User: The target is a bacterial GIY-YIG domain-containing protein, or possibly one domain of it. Where does my antibody Fv sit on it?

Target: MHYVYVIRDEEELYIGRTSNLRARIKSHNEGRNRSTKGHQWELIYYEAYKSPEDALKRENQLKKHGNAKRWLKERIMHSLQEDV

Starting design: VH: QVQLQESGPGLVKPSETLSLTCTVSGGSISSDKYSWGWIRQPPGKGLEWIGSINFDGDTSYNPSLKSRVTISVDTSKNQFSLKMNSMTAADTAVYYCARLRGYFVVYDDGDDPYQHKYWGQGTLVTVSS VL: QSALTQPPSVSGAPGQRVAISCTGSSANPGYRLRAHWYQQLPRTAPKLLIYGNNERPSGVPDRFSGSQSGTSASLVITGLQPEDEADYFCQSFKLRSLAYVFGTGTKVTVL

Model: With each chain numbered sequentially, VL meets an acidic loop, target Asp9 to Glu12, while VH reaches basic target Lys63 and Lys73 and hydrophobic target Leu13, Ile15 and Leu80. All structures and binding effects here are computed predictions, not measurements.

User: VH Tyr103 grazes target Lys73, while VH Val105 and Gly110 have no steady contacts. Would a mutant with VH Tyr103Ser, Val105Phe and Gly110Ala bind better or worse than the start?

Model: Worse, by prediction. No reliable pose emerges to show which of these CDR-H3 substitutions is responsible. The start remains the best design so far.

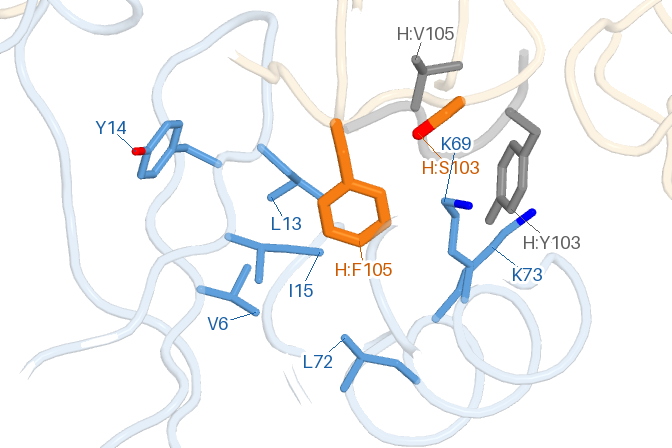
VH Val105Phe and Tyr103Ser near target Leu13, Lys69 and Lys73, with old side chains gray, new ones orange and target residues blue. Each close-up shows one of several predicted models, with close polar atoms joined by dashes; the text follows the consensus of the predictions, so the two can differ.

User: VH Tyr114 only brushes target Glu12. Does VH Tyr114Arg improve or worsen binding?

Model: Neither; the prediction looks neutral, so it is not kept. Despite the nearby acids, the arginine finds no steady partner. Elsewhere, VH Arg101 gains a salt bridge to target Glu11 while VH Asp108 loses its own to target Lys63, shifts that may offset each other.

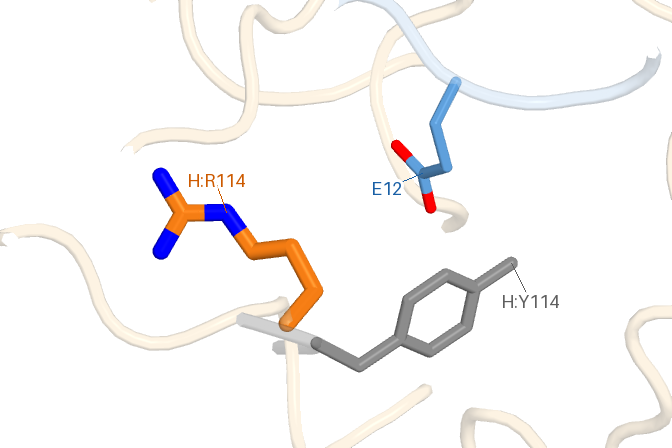
VH Tyr114Arg beside target Glu12.

User: VH Phe104 nestles against target Leu13, Lys69, Leu72 and Leu80. Is VH Phe104Ser a favourable change?

Model: No, it is predicted to be strongly unfavourable. The mutant's pose is uncertain, but a small polar serine probably cannot cover the hydrophobic patch that the ring occupies.

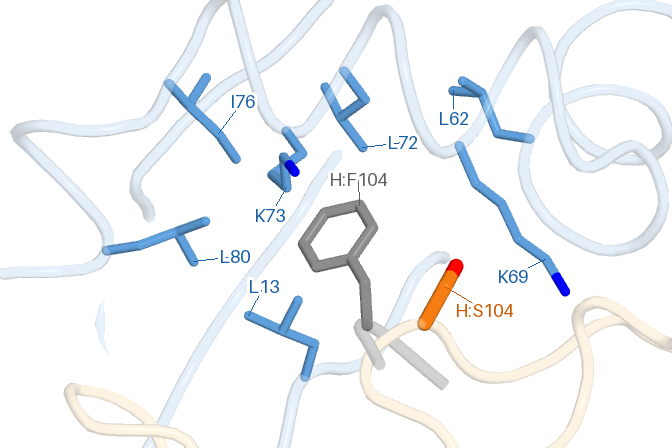
VH Phe104Ser laid onto the earlier pose, among target Leu13, Lys69, Leu72 and Leu80.

User: VH Asp56 forms a salt bridge with target Lys73, and VL Gly30 skims target Gln40. VL Arg96 pairs with target Asp83 and hydrogen-bonds to the backbone of target Gln81. VH Asp56Leu with VL Gly30Tyr and Arg96Tyr: keep or toss?

Model: Toss; predicted binding worsens. Removing the charge pairs could contribute, but without a dependable pose the loss cannot be traced to one substitution.

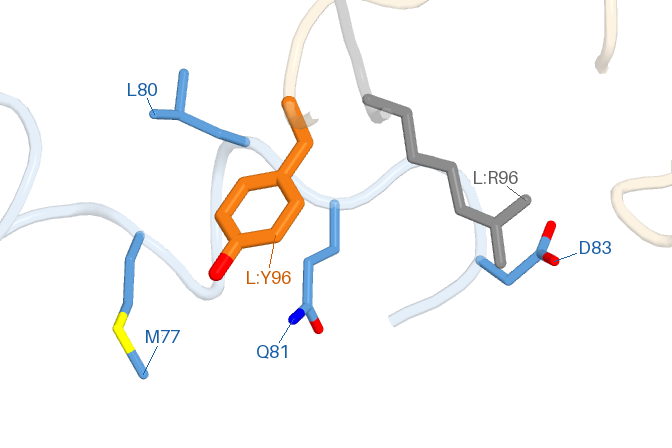
VL Arg96Tyr near target Leu80, Gln81 and Asp83.

User: VL Arg34 makes salt bridges to target Asp9 and Glu11 and a hydrogen bond to target His39. VL Tyr31 hydrogen-bonds to target Glu11, and VH Gly110 has no partner. Would VH Gly110Gln with VL Tyr31Phe and Arg34Asn bind better or worse?

Model: Worse in the prediction, with no settled pose. Asparagine lacks arginine's reach and charge, a plausible handicap beside the acidic loop, though the other substitutions may contribute.

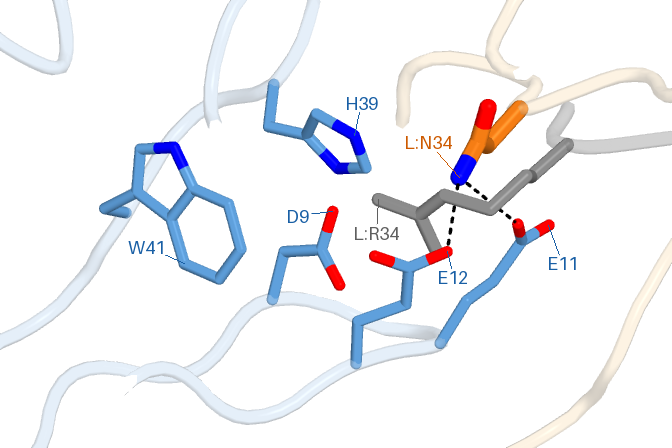
VL Arg34Asn near target Asp9, Glu11 and His39.

User: Does combining VH Phe104Asp, at the target's leucine patch, with VL Arg34Val, at its acidic loop, improve or worsen binding?

Model: It greatly worsens computed binding. The new contacts are unresolved, but the pair likely puts a charge against hydrophobic surface while removing a complementary charge from the loop.

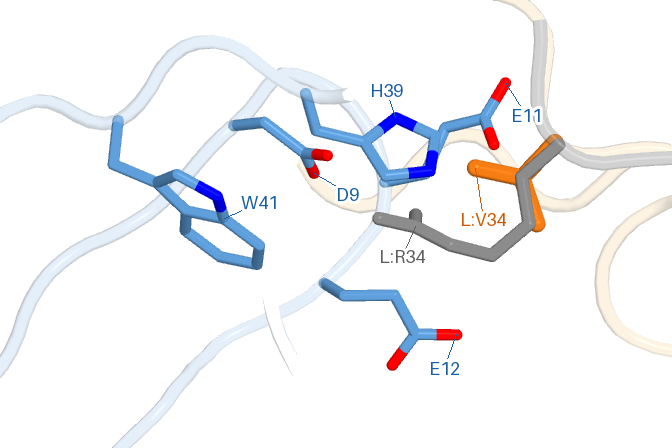
VL Arg34Val laid onto the earlier pose, near target Asp9, Glu11 and His39.

User: VL Leu95 lies against target Arg8, Glu11 and Leu13, and shares a backbone hydrogen bond with target Glu10. Is VL Leu95Glu favourable?

Model: No, the prediction is highly unfavourable and gives no trustworthy pose. Glutamate presumably sacrifices hydrophobic packing and brings negative charge to an already acidic loop.

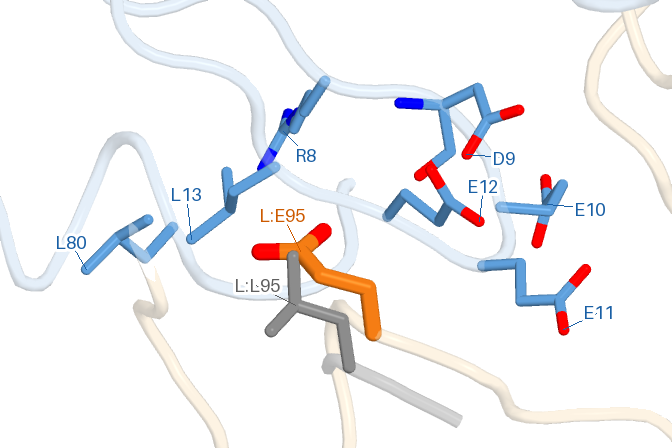
VL Leu95Glu near target Arg8, Glu10, Glu11 and Leu13.

User: VL Arg34 and Leu95 both contact that loop, including target Glu11. VL Arg34Asn with Leu95His: keep or toss?

Model: Toss; expected binding falls sharply. The mutant cannot be placed reliably, but it probably gives up both charge pairing and snug nonpolar packing along the same stretch of target.

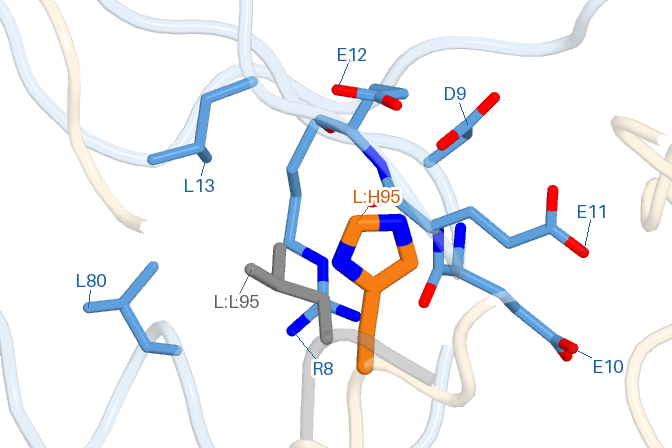
VL Leu95His laid onto the earlier pose, near target Arg8, Glu11 and Leu13.

User: Would VL Leu95Phe, which keeps a hydrophobic side chain where the leucine meets target Arg8 and Leu13, bind better or worse?

Model: Far worse, as modelled, and its contacts are uncertain. Since glutamate and phenylalanine each do badly alone, this position seems to need leucine's size and shape as well as its hydrophobicity.

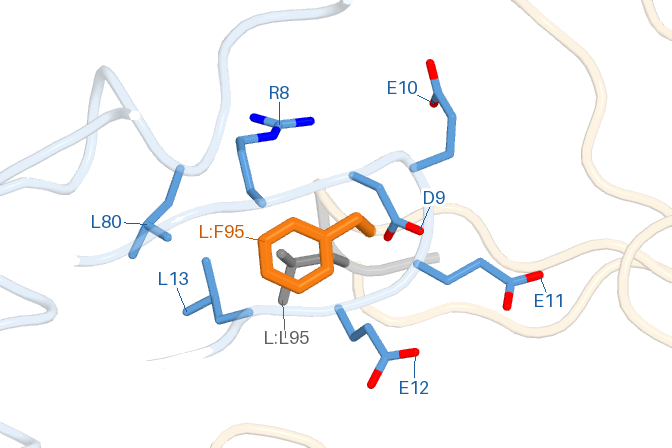
VL Leu95Phe beside target Arg8, Glu11 and Leu13.

User: VH Asp58 has a salt bridge to target Lys73, and VL Gly30 just reaches target Gln40. Does VH Asp58Ile with VL Gly30Ile improve or worsen binding?

Model: It worsens predicted binding and leaves the pose unclear. Isoleucine cannot keep the salt bridge, and a branched residue replacing glycine might strain CDR-L1. Either could explain the result.

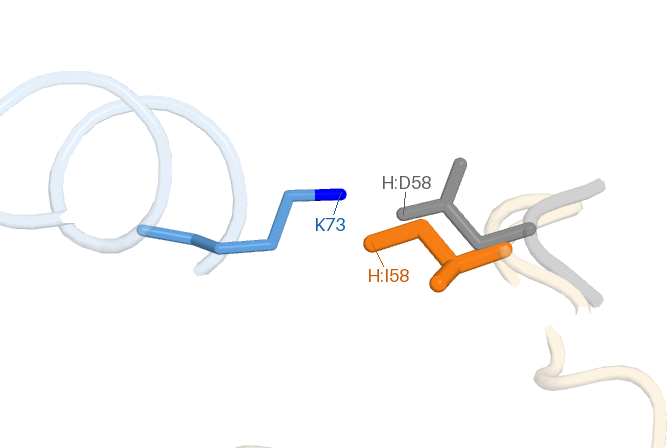
VH Asp58Ile laid onto the earlier pose, beside target Lys73.

User: VH Asp56 pairs with target Lys73, VH Val105 lacks a steady partner, and VL Asn28 hydrogen-bonds to target Glu10 and touches target Val84. Is VH Asp56Trp plus Val105Phe with VL Asn28Trp favourable?

Model: It is predicted to be neutral and is not kept. VH Trp56 rests on target Gly66 and Arg70, VH Phe105 on target Leu13, Ile15 and Lys69, and VL Trp28 on target Arg8 to Glu10 and Glu42. Losing the salt bridge, along with hydrogen bonds from VL Arg34 and Arg96, may cancel the added packing.

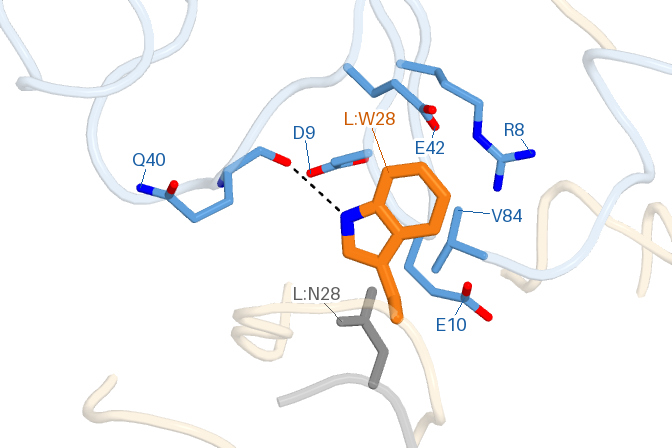
VL Asn28Trp near target Arg8, Glu10, Gln40 and Glu42.

User: VH Phe104 covers the target's leucines, VH Tyr107 grazes target Tyr14, and VL Asn28 bonds to target Glu10. VH Phe104Tyr and Tyr107His with VL Asn28Asp: keep or toss?

Model: Either; computed binding is about the same, so the start stays. VH Tyr104 contacts target Lys73 and Leu80 and hydrogen-bonds to target Gln81. VH His107 adds hydrogen bonds to target Glu12, Leu13 and Ser35, while VL Asp28 disengages. Another aromatic ring seems tolerable at VH 104, at least in this company.

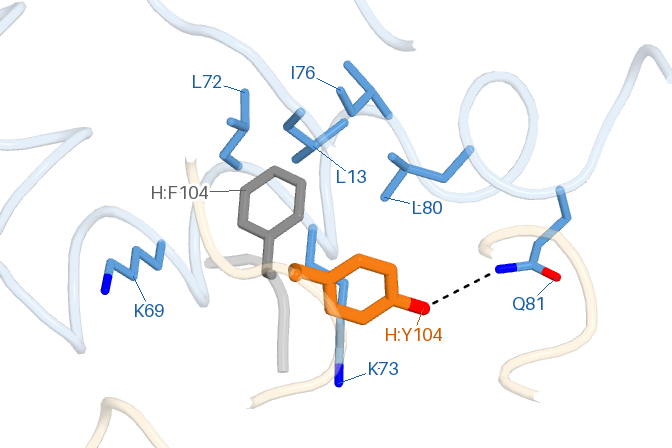
VH Phe104Tyr among target Leu13, Lys73, Leu80 and Gln81.

User: VH Tyr103 brushes target Lys73, and VH Asp108 forms a salt bridge with target Lys63. Would VH Tyr103Arg with Asp108Ser bind better or worse?

Model: Much worse, by prediction, with no clear pose. Both make CDR-H3 more positive near target lysines, which may cause repulsion. The salt bridge alone is an unlikely explanation, since some neutral mutants also lose it.

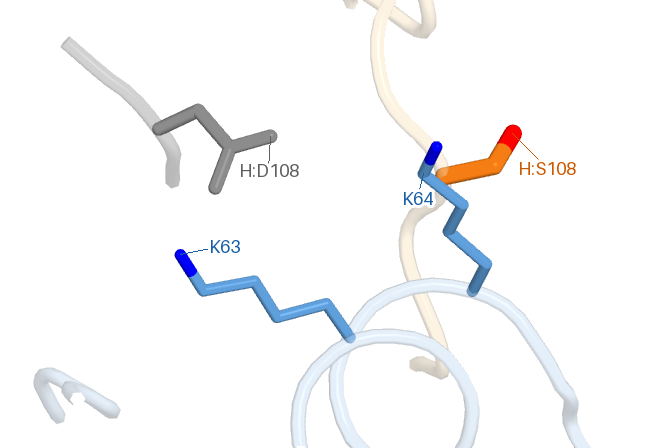
VH Asp108Ser laid onto the earlier pose, near target Lys63 and Lys64.

User: VH Gly110 makes no lasting contact, and VL Lys94 skims target Glu10. Does VH Gly110Val with VL Lys94Tyr improve or worsen binding?

Model: It worsens modelled binding. VH Val110 still has no partner and VL Tyr94 still skims target Glu10, so their contacts do not explain it. Reduced loop flexibility or less positive charge near the target's acids might.

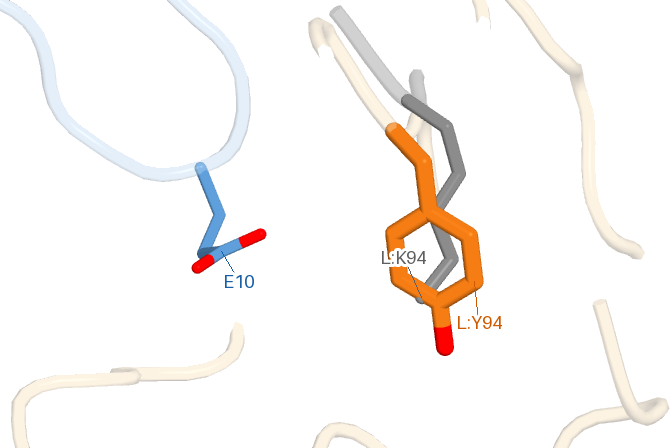
VL Lys94Tyr beside target Glu10.

User: VH Asp56 pairs with target Lys73, and VH Tyr107 lightly touches target Tyr14. Is VH Asp56Phe with Tyr107Thr favourable?

Model: Yes, it is predicted to be favourable and becomes the best design so far. VH Phe56 lies across target Lys69, Arg70 and Lys73, VH Thr107 makes only glancing contacts, and VH Asp32 gains a salt bridge to target Lys69. The long hydrocarbon stems of those basic side chains plausibly suit a ring, though neither substitution is tested alone.

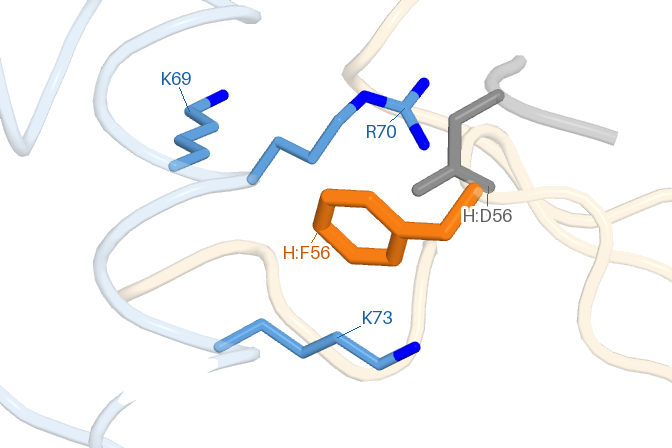
VH Asp56Phe near target Lys69, Arg70 and Lys73.

User: In that design, VL Arg96 contacts target Gln81, Glu82 and Asp83, with a salt bridge to the aspartate. VL Arg96Ser: keep or toss?

Model: Keep; predicted binding improves, making this the best design so far. VL Ser96 touches target Gln81 and hydrogen-bonds to target Asp83, while VH Val105 gains packing and a backbone hydrogen bond with target Leu13. The shorter side chain may let the interface settle more comfortably.

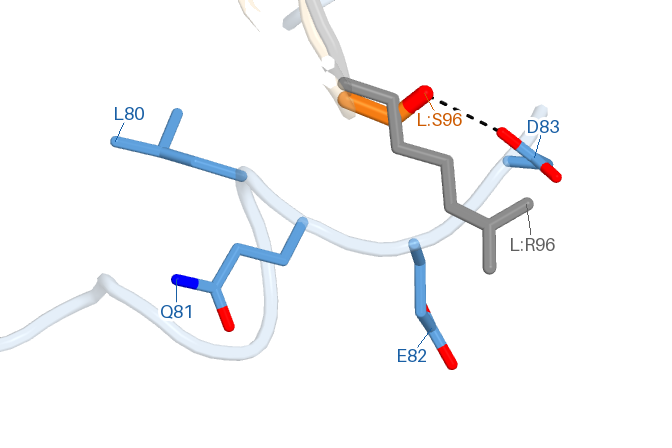
VL Arg96Ser near target Gln81, Glu82 and Asp83.

User: VH Tyr103 now contacts target Leu13 and Leu80, and VH Val105 target Glu12 to Tyr14, both with backbone bonds to target Leu13. VL Phe93 rests on target Glu11. Would a mutant adding VH Tyr103Phe and Val105Tyr with VL Phe93Arg bind better or worse than the best design so far?

Model: Better, as computed, and all three carry forward. VL Arg93 forms a salt bridge with target Glu12, both new VH rings make only faint contact, and VH Phe104 gains a backbone hydrogen bond to target Lys69. Extra positive charge at the acidic loop may help, but its share is not isolated.

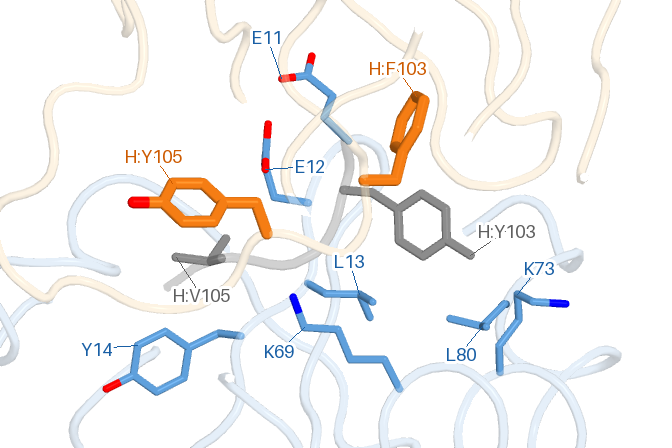
VH Tyr103Phe and Val105Tyr near target Glu11, Leu13 and Lys69.

User: VL Tyr31 lies against target Glu10 and Glu11, hydrogen-bonding to the latter, while VL Leu98 has no steady contact. Does VL Tyr31Phe with Leu98Gln improve or worsen binding?

Model: Neither; it is predicted to match the best design so far and is not kept. VL Phe31 retains the packing without the hydrogen bond, and VL Gln98 finds no partner, suggesting that the hydroxyl matters little.

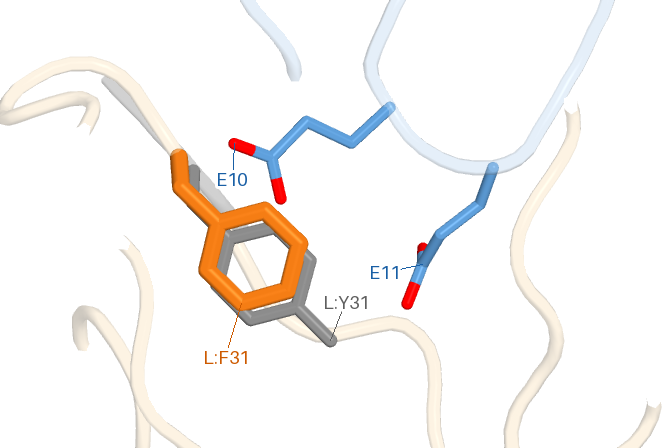
VL Tyr31Phe beside target Glu10 and Glu11.

User: Which design is best overall?

Model: The one with VH Asp56Phe, Tyr103Phe, Val105Tyr and Tyr107Thr, plus VL Phe93Arg and Arg96Ser. It is predicted to bind far better than the start, with a confidently modelled interface.

Final design: VH: QVQLQESGPGLVKPSETLSLTCTVSGGSISSDKYSWGWIRQPPGKGLEWIGSINFFGDTSYNPSLKSRVTISVDTSKNQFSLKMNSMTAADTAVYYCARLRGFFYVTDDGDDPYQHKYWGQGTLVTVSS VL: QSALTQPPSVSGAPGQRVAISCTGSSANPGYRLRAHWYQQLPRTAPKLLIYGNNERPSGVPDRFSGSQSGTSASLVITGLQPEDEADYFCQSRKLSSLAYVFGTGTKVTVL

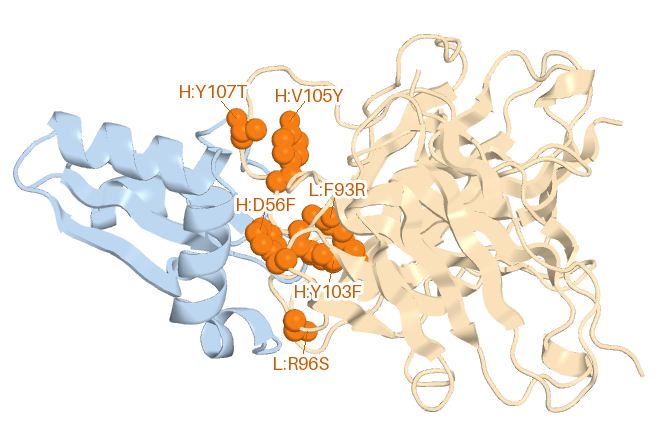
The whole final complex, with the target pale blue, the binder pale orange and side chains that differ from the start as orange spheres.

User: What does this target want from a binder?

Model: The predictions favour two hydrophobic anchors: an aromatic ring at VH 104 against target Leu13 and Leu80, and leucine at VL 95 against target Arg8, Glu11 and Leu13. They also prefer serine to arginine at VL 96, beside target Asp83.

Less firmly, because the evidence comes from combined substitutions, they favour arginines at VL 34 and 93 facing the acidic loop, and phenylalanine at VH 56 across the target's basic helix. Aspartates at VH 32 and 58 pair with that helix's lysines in the model.

The predictions argue against small polar or acidic residues at VH 104, acidic or aromatic residues at VL 95, and a more positive CDR-H3 near the target's lysines. Replacing VH Gly110 or VL Gly30 also calls for caution, since every mutant that does so is predicted to bind worse, although neither glycine is changed alone.